A tryptophan in a loop, with an arginine beside it, is the landmark of this site on UPF0235 protein MK0273 from Methanopyrus kandleri.

Target: MESPVKEHREGTLIRVRVNPDADTTDLKGVDEWRGVLEVDVAAPPVKGKANRELLEFLGRKLNTTCELVSGEKSREKLVLARDVSVDEVKERLGLR

Starting antibody Fv: VH: EVTLKESGPALVKPTQTLTLTCTFSGFSLSTPKMTAGWIRQPPGKALEWLANIYSDDDKDYNPSLKNRLTISKDTSKNQVVLTMTNMDPVDTATYYCARPYNPSEIVWGQGTMVTVSS VL: DIQMTQSPSSLSASVGDRVTITCLASEDIYGYLAWYQQKPGKAPKLLIYAADKLASGVPSRFSGSGSGTDYTLTISSLQPEDFATYYCQQRLSIPLTFGGGTKVEIK

A model of the two together, with the target as the first chain:
């Protein structure tokens, strides 16, 4: 099964599949077959609102800066969580 | 052992709709966390990804073909179905279904050759 | 769409040779790359996933490397059964595009 997180020289990459327009922003779990972290986002998929909500949510969970490195207009996104290790990301997001 | 088998017509005429069926053995499509998809290969040419379907019935399509493709699953028959409209001779290819078993292993069907000719 | 440019398109080599095949992505794909082997009349077989991880049952003479836009498949000592066409595929974003293929012929 493929991990949604990957080592990067500036932190950790997180592969995410976003469900926009959700009731709440929440971490839904890991899809091991896609190798993605599934996240509901309580924001519409317009004018970068869903992206901003996602990055702020992950930033709070990981206590670091998160930025989008790929997938600006896609439901599948690649996020860089700066200055945190893969193990730290797994622990803070409750991943196995 | 998981196996996949494609079935459908070997010959279609231009403008007709192609329907291909992928039948799974040794694996149930009602299993959580599954992915299945379709890839085609014109004779002597590169592979082209067409569509994926997921356990939650979410779908992804190749954008260049999106208006022509429909992927679905029928869990009662353990089948994944691809429909492609408005067939043209350039769509002549071997069509494969595939299922990633895990990241290190992908199960492919044997492929079915579809010729589009008047 | 992410374009995958594969080179060479074909090559001839002898048993025992080291063979190197390259794949260039039109933009960074962050290591989300797979390599496939396809023999005539057969479905493709996964060799490498995540750029450098060996798929189940694949001989250790196969290896993958690279980062960013530049990726390489290496066969350290070519065997007669390695006659095939090899494809890369980026798996970062849809459409999940393939390279044009490299046909390896044994002299």
């Amino acid at each position: 099964m493929e991990s949604p997180v990957k080592e990067h020289r500036e932190g950790t990459l997180i592969r995410v599949r976003v469900n926009p327009d959700a009731d709440t922003t929440d971490l839904k779990g890991v899809d091991e077959w896609r190798g993605v972290l599934e996240v509901d986002v309580a924001a519409p998929p317009v004018k970068g609102k869903a992206n901003r909500e996602l990055l702020e949510f992950l930033g709070r969970k990981l206590n670091t800066t998160c930025e989008l490195v790929s997938g600006e207009k896609s439901r599948e996104k690649l996020v860089l969580a700066r200055d945190v290790s893969v193990d730290e990301v797994k622990e803070r997001l409750g991943l196995r | 052992e998981v196996t996949l088998k494609e079935s459908g017509p070997a010959l279609v005429k231009p403008t007709q709709t192609l329907t291909l069926t992928c039948t799974f053995s040794g694996f149930s499509l009602s299993t959580p966390k599954m992915t299945a998809g379709w890839i085609r290969q014109p004779p002597g040419k590169a592979l082209e990804w067409l569509a994926n379907i997921y356990s939650d019935d979410d779908k992804d399509y190749n954008p260049s073909l999106k208006n022509r493709l429909t992927i679905s699953k029928d869990t009662s028959k353990n089948q994944v179905v691809l429909t492609m409209t408005n067939m043209d001779p350039v769509d002549t290819a071997t069509y494969y279904c595939a299922r990633p078993y895990n990241p290190s292993e992908i199960v492919w069907g044997q492929g079915t050759m579809v010729t589009v000719s008047s | 769409d992410i374009q995958m440019t594969q080179s060479p398109s074909s090559l001839s080599a002898s048993v025992g040779d080291r063979v190197t095949i390259t794949c260039l992505a039109s933009e960074d794909i962050y290591g989300y790359l797979a390599w496939y082997q396809q023999k005539p009349g057969k479905a493709p077989k996964l060799l490498i996933y995540a750029a450098d991880k060996l798929a189940s049952g694949v001989p250790s003479r196969f290896s993958g490397s690279g980062s960013g836009t530049d990726y390489t498949l290496t066969i350290s000592s070519l065997q007669p059964e390695d006659f095939a066409t090899y494809y890369c595929q980026q798996r970062l974003s849809i459409p999940l595009t393939f390279g044009g293929g490299t046909k390896v012929e044994i002299k």

All structures and outcomes are computed rather than measured, with each change judged by how a prediction model scores the interface. HC and LC mark the antibody's heavy and light chains, each numbered sequentially; unmarked residues belong to the target.

## Step 1

What does HC K33H/Y54W/P100D with LC G31D do to the starting design?

Predicted affinity decreases. Initially HC Lys33 (CDR-H1) lies against Trp33, and HC Tyr54 (CDR-H2) against Arg34. The mutant cannot be placed reliably, so the cause is unclear.

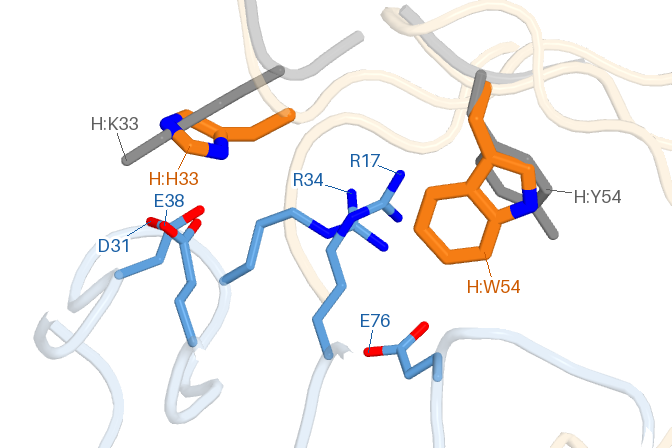
HC K33H/Y54W overlaid on the new pose, with old side chains gray, new ones orange, and target residues including Arg17 and Arg34 blue. Dashes in these pictures mark polar contacts in a single prediction; a bond that most other predictions lack is treated as absent in the text.

## Step 2

How does HC Y54W/D58Q/P100D fare?

It is computed to be favorable and becomes the working design. In CDR-H2, HC Trp54 lies against Arg17, Arg75 and Glu76 instead of Arg34, while HC Gln58 trades salt bridges for a hydrogen bond to Arg75. HC Asp100 (CDR-H3) gains a backbone hydrogen bond to Arg34. A broad indole plausibly suits the flat arginine groups, though no mutation is tested alone.

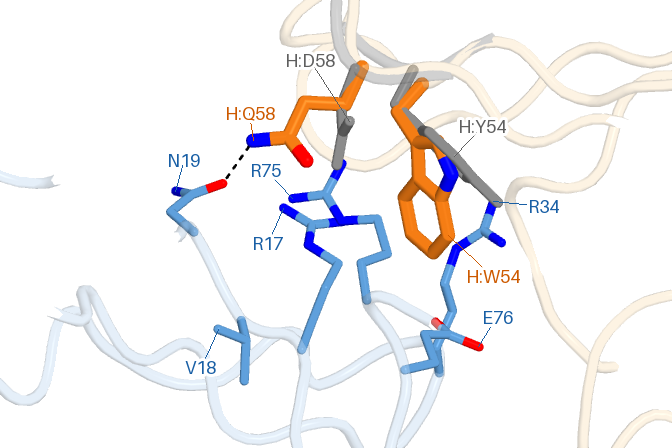
HC Y54W/D58Q overlaid near Arg17, Arg75 and Glu76.

## Step 3

What follows from LC Y30V/G31Y/Y49L/L92Y?

Predicted affinity decreases sharply, and no dependable pose emerges. LC Tyr30 (CDR-L1) had covered Leu13, Val69 and Leu78, and LC Leu92 (CDR-L3) Ser70 and Leu78. The replacements may fit this largely hydrophobic patch poorly.

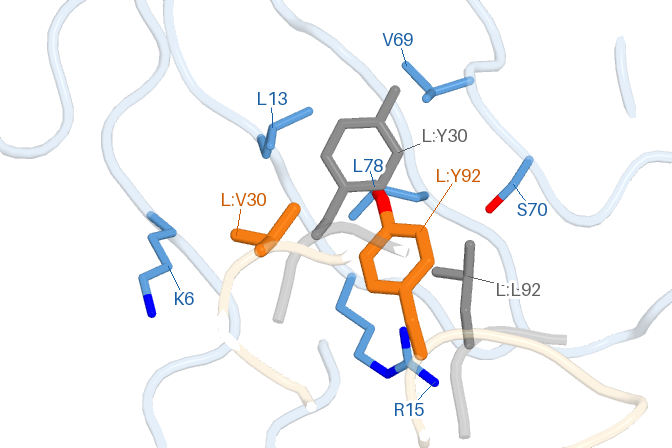
LC Y30V/L92Y with Leu13, Val69 and Leu78.

## Step 4

Does HC K33H/T35I/A36V/N102S help or hurt?

It is expected to help and is carried forward. In CDR-H1, HC His33 hydrogen-bonds to Asp31 rather than the Val30 backbone and nestles against Trp33 and Arg34. HC Ile35 replaces a hydrogen bond to Arg34 with packing, so a snugger fit around this loop may contribute. HC Val36 makes no lasting contact, and HC Ser102 (CDR-H3) only grazes Trp33.

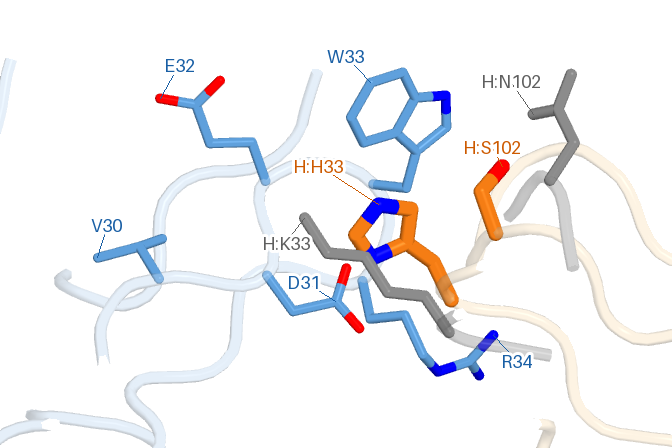
HC K33H/N102S beside Asp31, Trp33 and Arg34.

## Step 5

What happens with HC Q58D and LC Y30P/L92Y?

The result is far inferior by the score, and its pose is uncertain. Proline removes the aromatic ring of LC Tyr30 and might disturb its backbone hydrogen bond to Lys6, but the other mutations could matter equally.

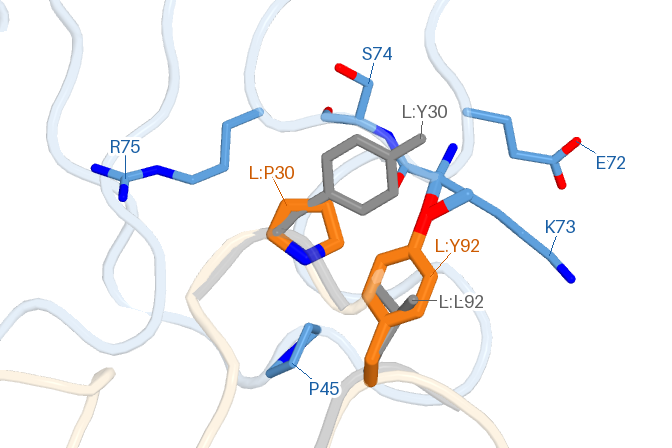
LC Y30P/L92Y overlaid near Lys73, Ser74 and Arg75.

## Step 6

Which way does HC D56Y/Q58E with LC G31E go?

It is predicted to destabilize the complex. HC Glu58 forms a salt bridge with Arg75, as does LC Glu31 (CDR-L1) with Lys6. However, HC Asp56's bridge to Arg17 and LC Arg91's backbone bond to Arg15 disappear, perhaps outweighing those gains.

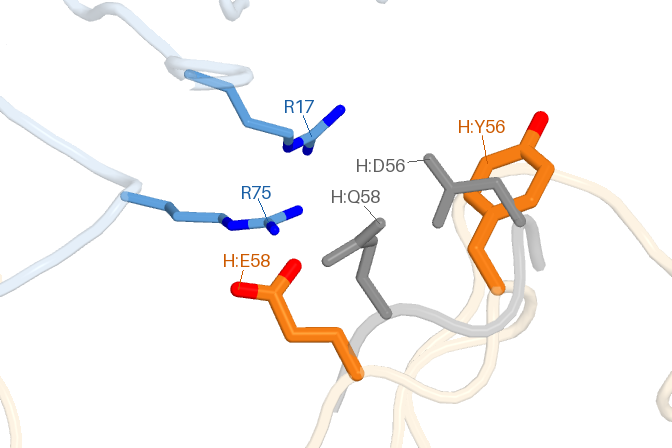
HC D56Y/Q58E with Arg17 and Arg75.

## Step 7

How does HC H33Y/I35T/Q58D compare?

It is computed to be strongly unfavorable. HC Tyr33 hydrogen-bonds to Glu38, HC Thr35 to Arg34, and HC Asp58 pairs with Arg17. The cost may lie elsewhere: HC Asp100 loses a salt bridge to Arg34, and LC Leu92 its backbone bond to Arg15.

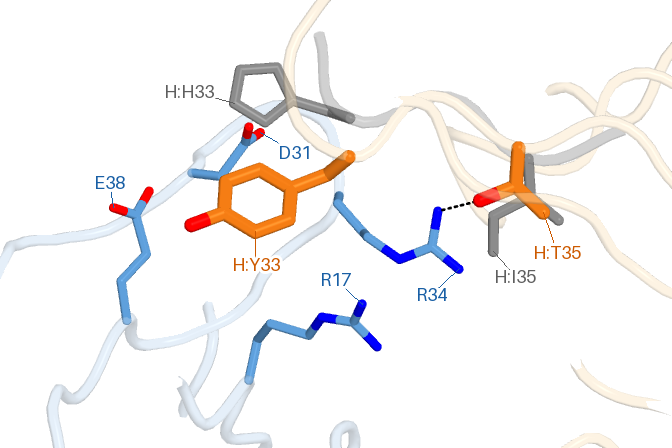
HC H33Y/I35T overlaid near Asp31, Arg34 and Glu38.

## Step 8

What comes of HC P103V with LC S93Q?

Predicted affinity increases, and both join the working design. HC Val103 (CDR-H3) keeps proline's contacts with Glu2 and Arg34 and adds a backbone-to-backbone hydrogen bond with Trp33, plausibly using the amide hydrogen that proline lacks. LC Gln93 (CDR-L3), longer than serine, reaches the Gly71 backbone. Meanwhile HC His33 turns toward Arg17 and Glu38.

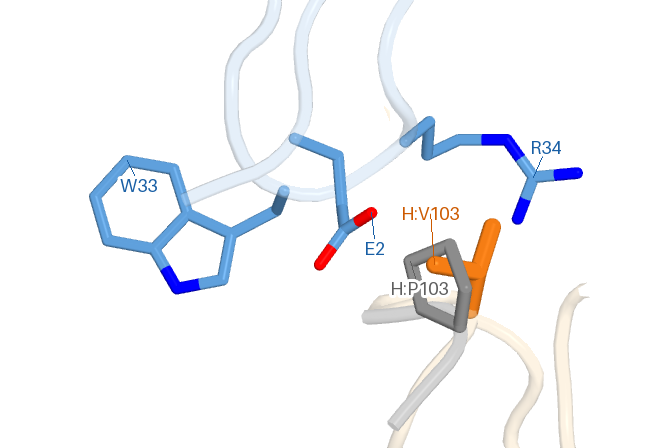
HC P103V beside Glu2, Trp33 and Arg34.

## Step 9

Where does HC I35W/W54Q/Q58W with LC R91W land?

It is slightly inferior by the score. HC Gln54 gives up the indole's broad packing for a hydrogen bond to Arg75. HC Trp35 now reaches Glu76 and HC Trp58 reaches Pro20, which may partly compensate.

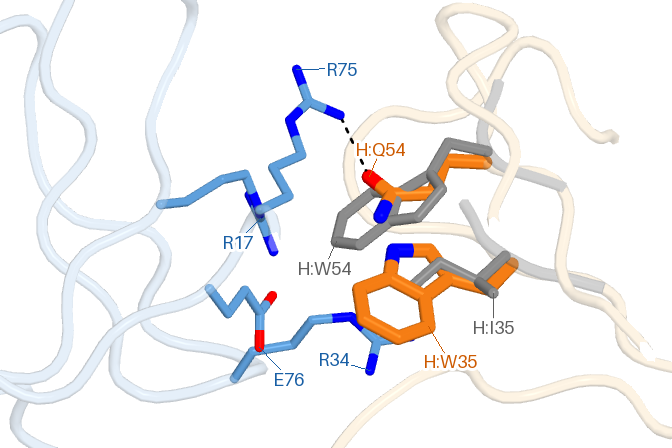
HC I35W/W54Q with Arg34, Arg75 and Glu76.

## Step 10

What is the effect of HC I35E/D56T/Q58D?

It is expected to hurt badly, leaving no trustworthy pose. Losing HC Ile35's nonpolar contact with Arg34, or HC Asp56's salt bridge, by now with Arg75, could be responsible.

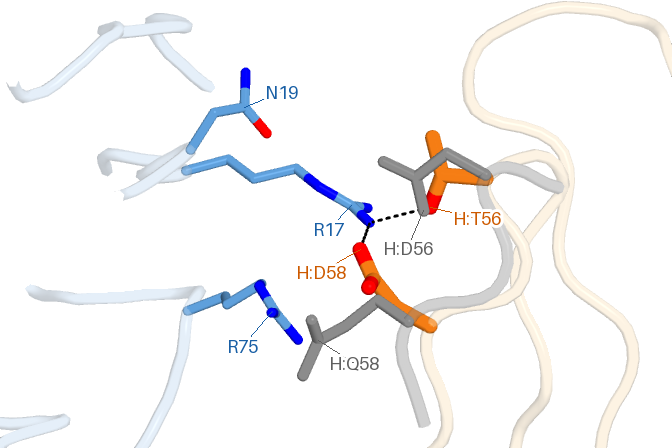
HC D56T/Q58D with Arg17, Asn19 and Arg75.

## Step 11

And LC K53N/L92F?

Predicted affinity decreases steeply, with the new contacts unresolved. Asparagine lacks the charge that pairs LC Lys53 (CDR-L2) with Glu2, and phenylalanine may be too bulky where LC Leu92 meets Ser70 and Leu78.

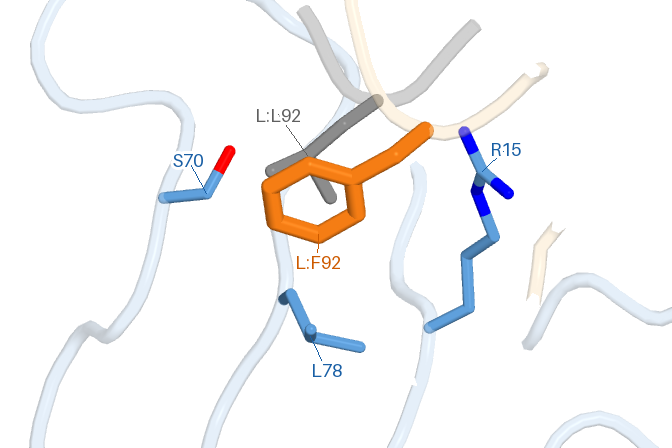
LC L92F with Arg15, Ser70 and Leu78.

## Step 12

How does the complex respond to HC Q58Y with LC Y30L?

The pair is predicted to destabilize it greatly. HC Tyr58 still rests on Arg75. LC Leu30 keeps the Lys6 and Leu13 contacts but loses Val69 and Leu78, suggesting that this patch needs a ring's reach as well as hydrophobicity. HC His33 also leaves Arg17 and Glu38.

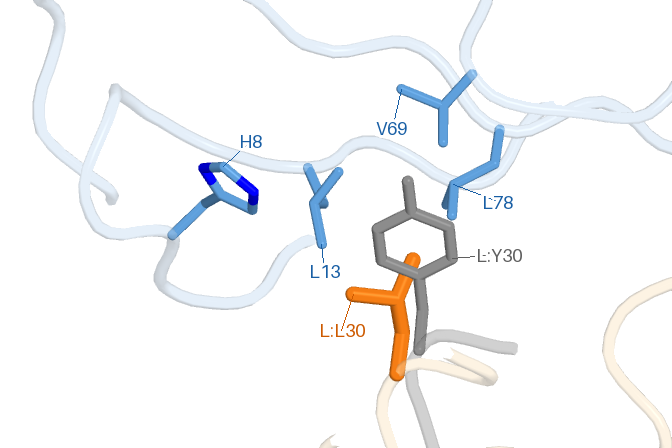
LC Y30L with Leu13, Val69 and Leu78.

## Step 13

What about HC W54Q/V103L?

It is computed to be highly unfavorable, and the model cannot settle on a pose. HC Trp54's packing is removed without the added tryptophans of step 9, and HC Leu103 might crowd the Trp33 loop.

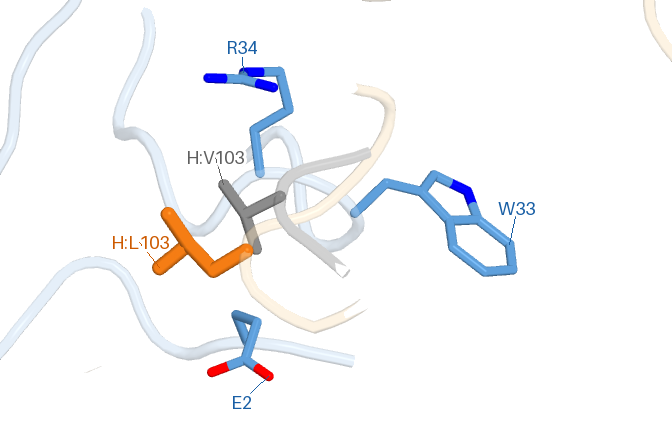
HC V103L with Glu2, Trp33 and Arg34.

## Step 14

How does HC I35L/W54L/V103D with LC K53R turn out?

It is much inferior by the score. With no reliable pose, one can only suspect that reshaping the side chains against Arg34 and shrinking HC Trp54 costs too much packing.

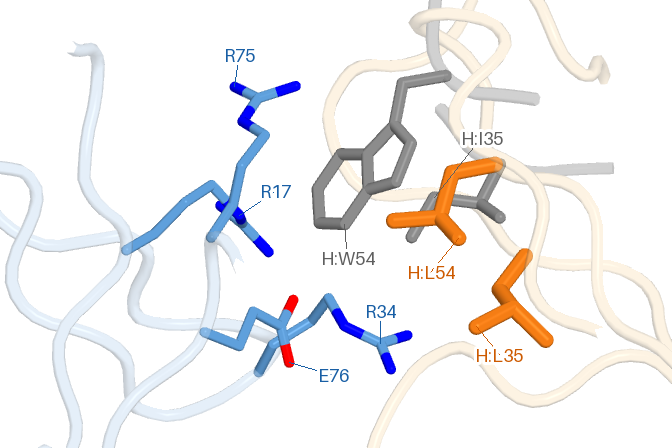
HC I35L/W54L with Arg17, Arg34 and Arg75.

## Step 15

What does HC H33P/W54S with LC Y32E/R91Y bring?

Predicted affinity decreases greatly, and the antibody shifts on the target. LC Glu32 (CDR-L1) gains a salt bridge to Arg15, but HC Pro33 loses histidine's hydrogen bonds, while HC Ser54 and LC Tyr91 (CDR-L3) hold no steady contact. Those losses likely dominate.

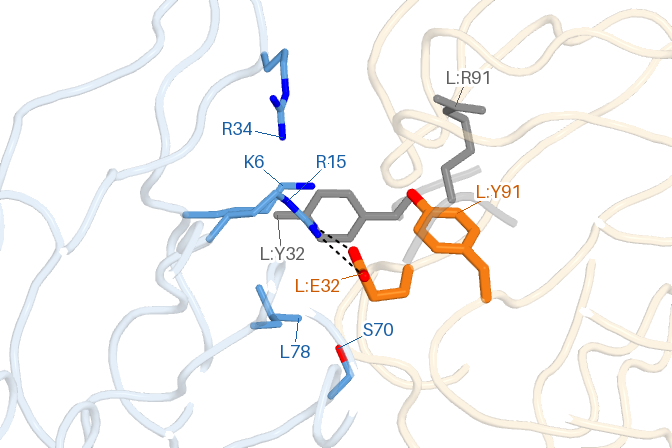
LC Y32E/R91Y with Lys6, Arg15 and Leu78.

## What the target wants

The best design combines steps 2, 4 and 8. It is far superior to the start by the score, with a confidently modelled interface.

Final design: VH: EVTLKESGPALVKPTQTLTLTCTFSGFSLSTPHMIVGWIRQPPGKALEWLANIWSDDQKDYNPSLKNRLTISKDTSKNQVVLTMTNMDPVDTATYYCARDYSVSEIVWGQGTMVTVSS VL: DIQMTQSPSSLSASVGDRVTITCLASEDIYGYLAWYQQKPGKAPKLLIYAADKLASGVPSRFSGSGSGTDYTLTISSLQPEDFATYYCQQRLQIPLTFGGGTKVEIK

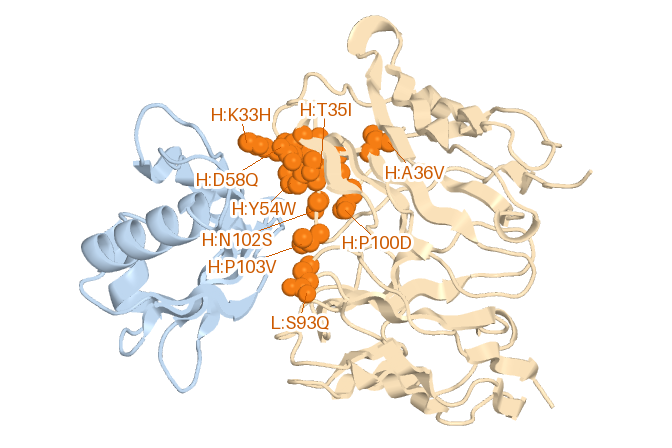
The final complex, with the target pale blue, the antibody pale orange and mutated side chains as orange spheres.

Because mutations came in groups, preferences at single positions are inferences. Around Arg17 and Arg75, the predictions favor a broad aromatic at HC 54, a hydrogen-bonding histidine at HC 33, an acid at HC 56 and neutral glutamine at HC 58. At Trp33 and Arg34, they favor branched nonpolar side chains at HC 35 and HC 103, alongside HC Asp100 and HC Tyr101. LC Tyr30, LC Tyr32 and LC Leu92 cover the patch around Leu78, while LC Lys53 and LC Gln93 supply polar contacts.

The predictions argue against shrinking HC Trp54 or LC Tyr30, placing aromatics at LC 92, and returning an acid to HC 58. Even on this arginine-rich surface, they favor preserving packing and backbone hydrogen bonds over simply adding salt bridges.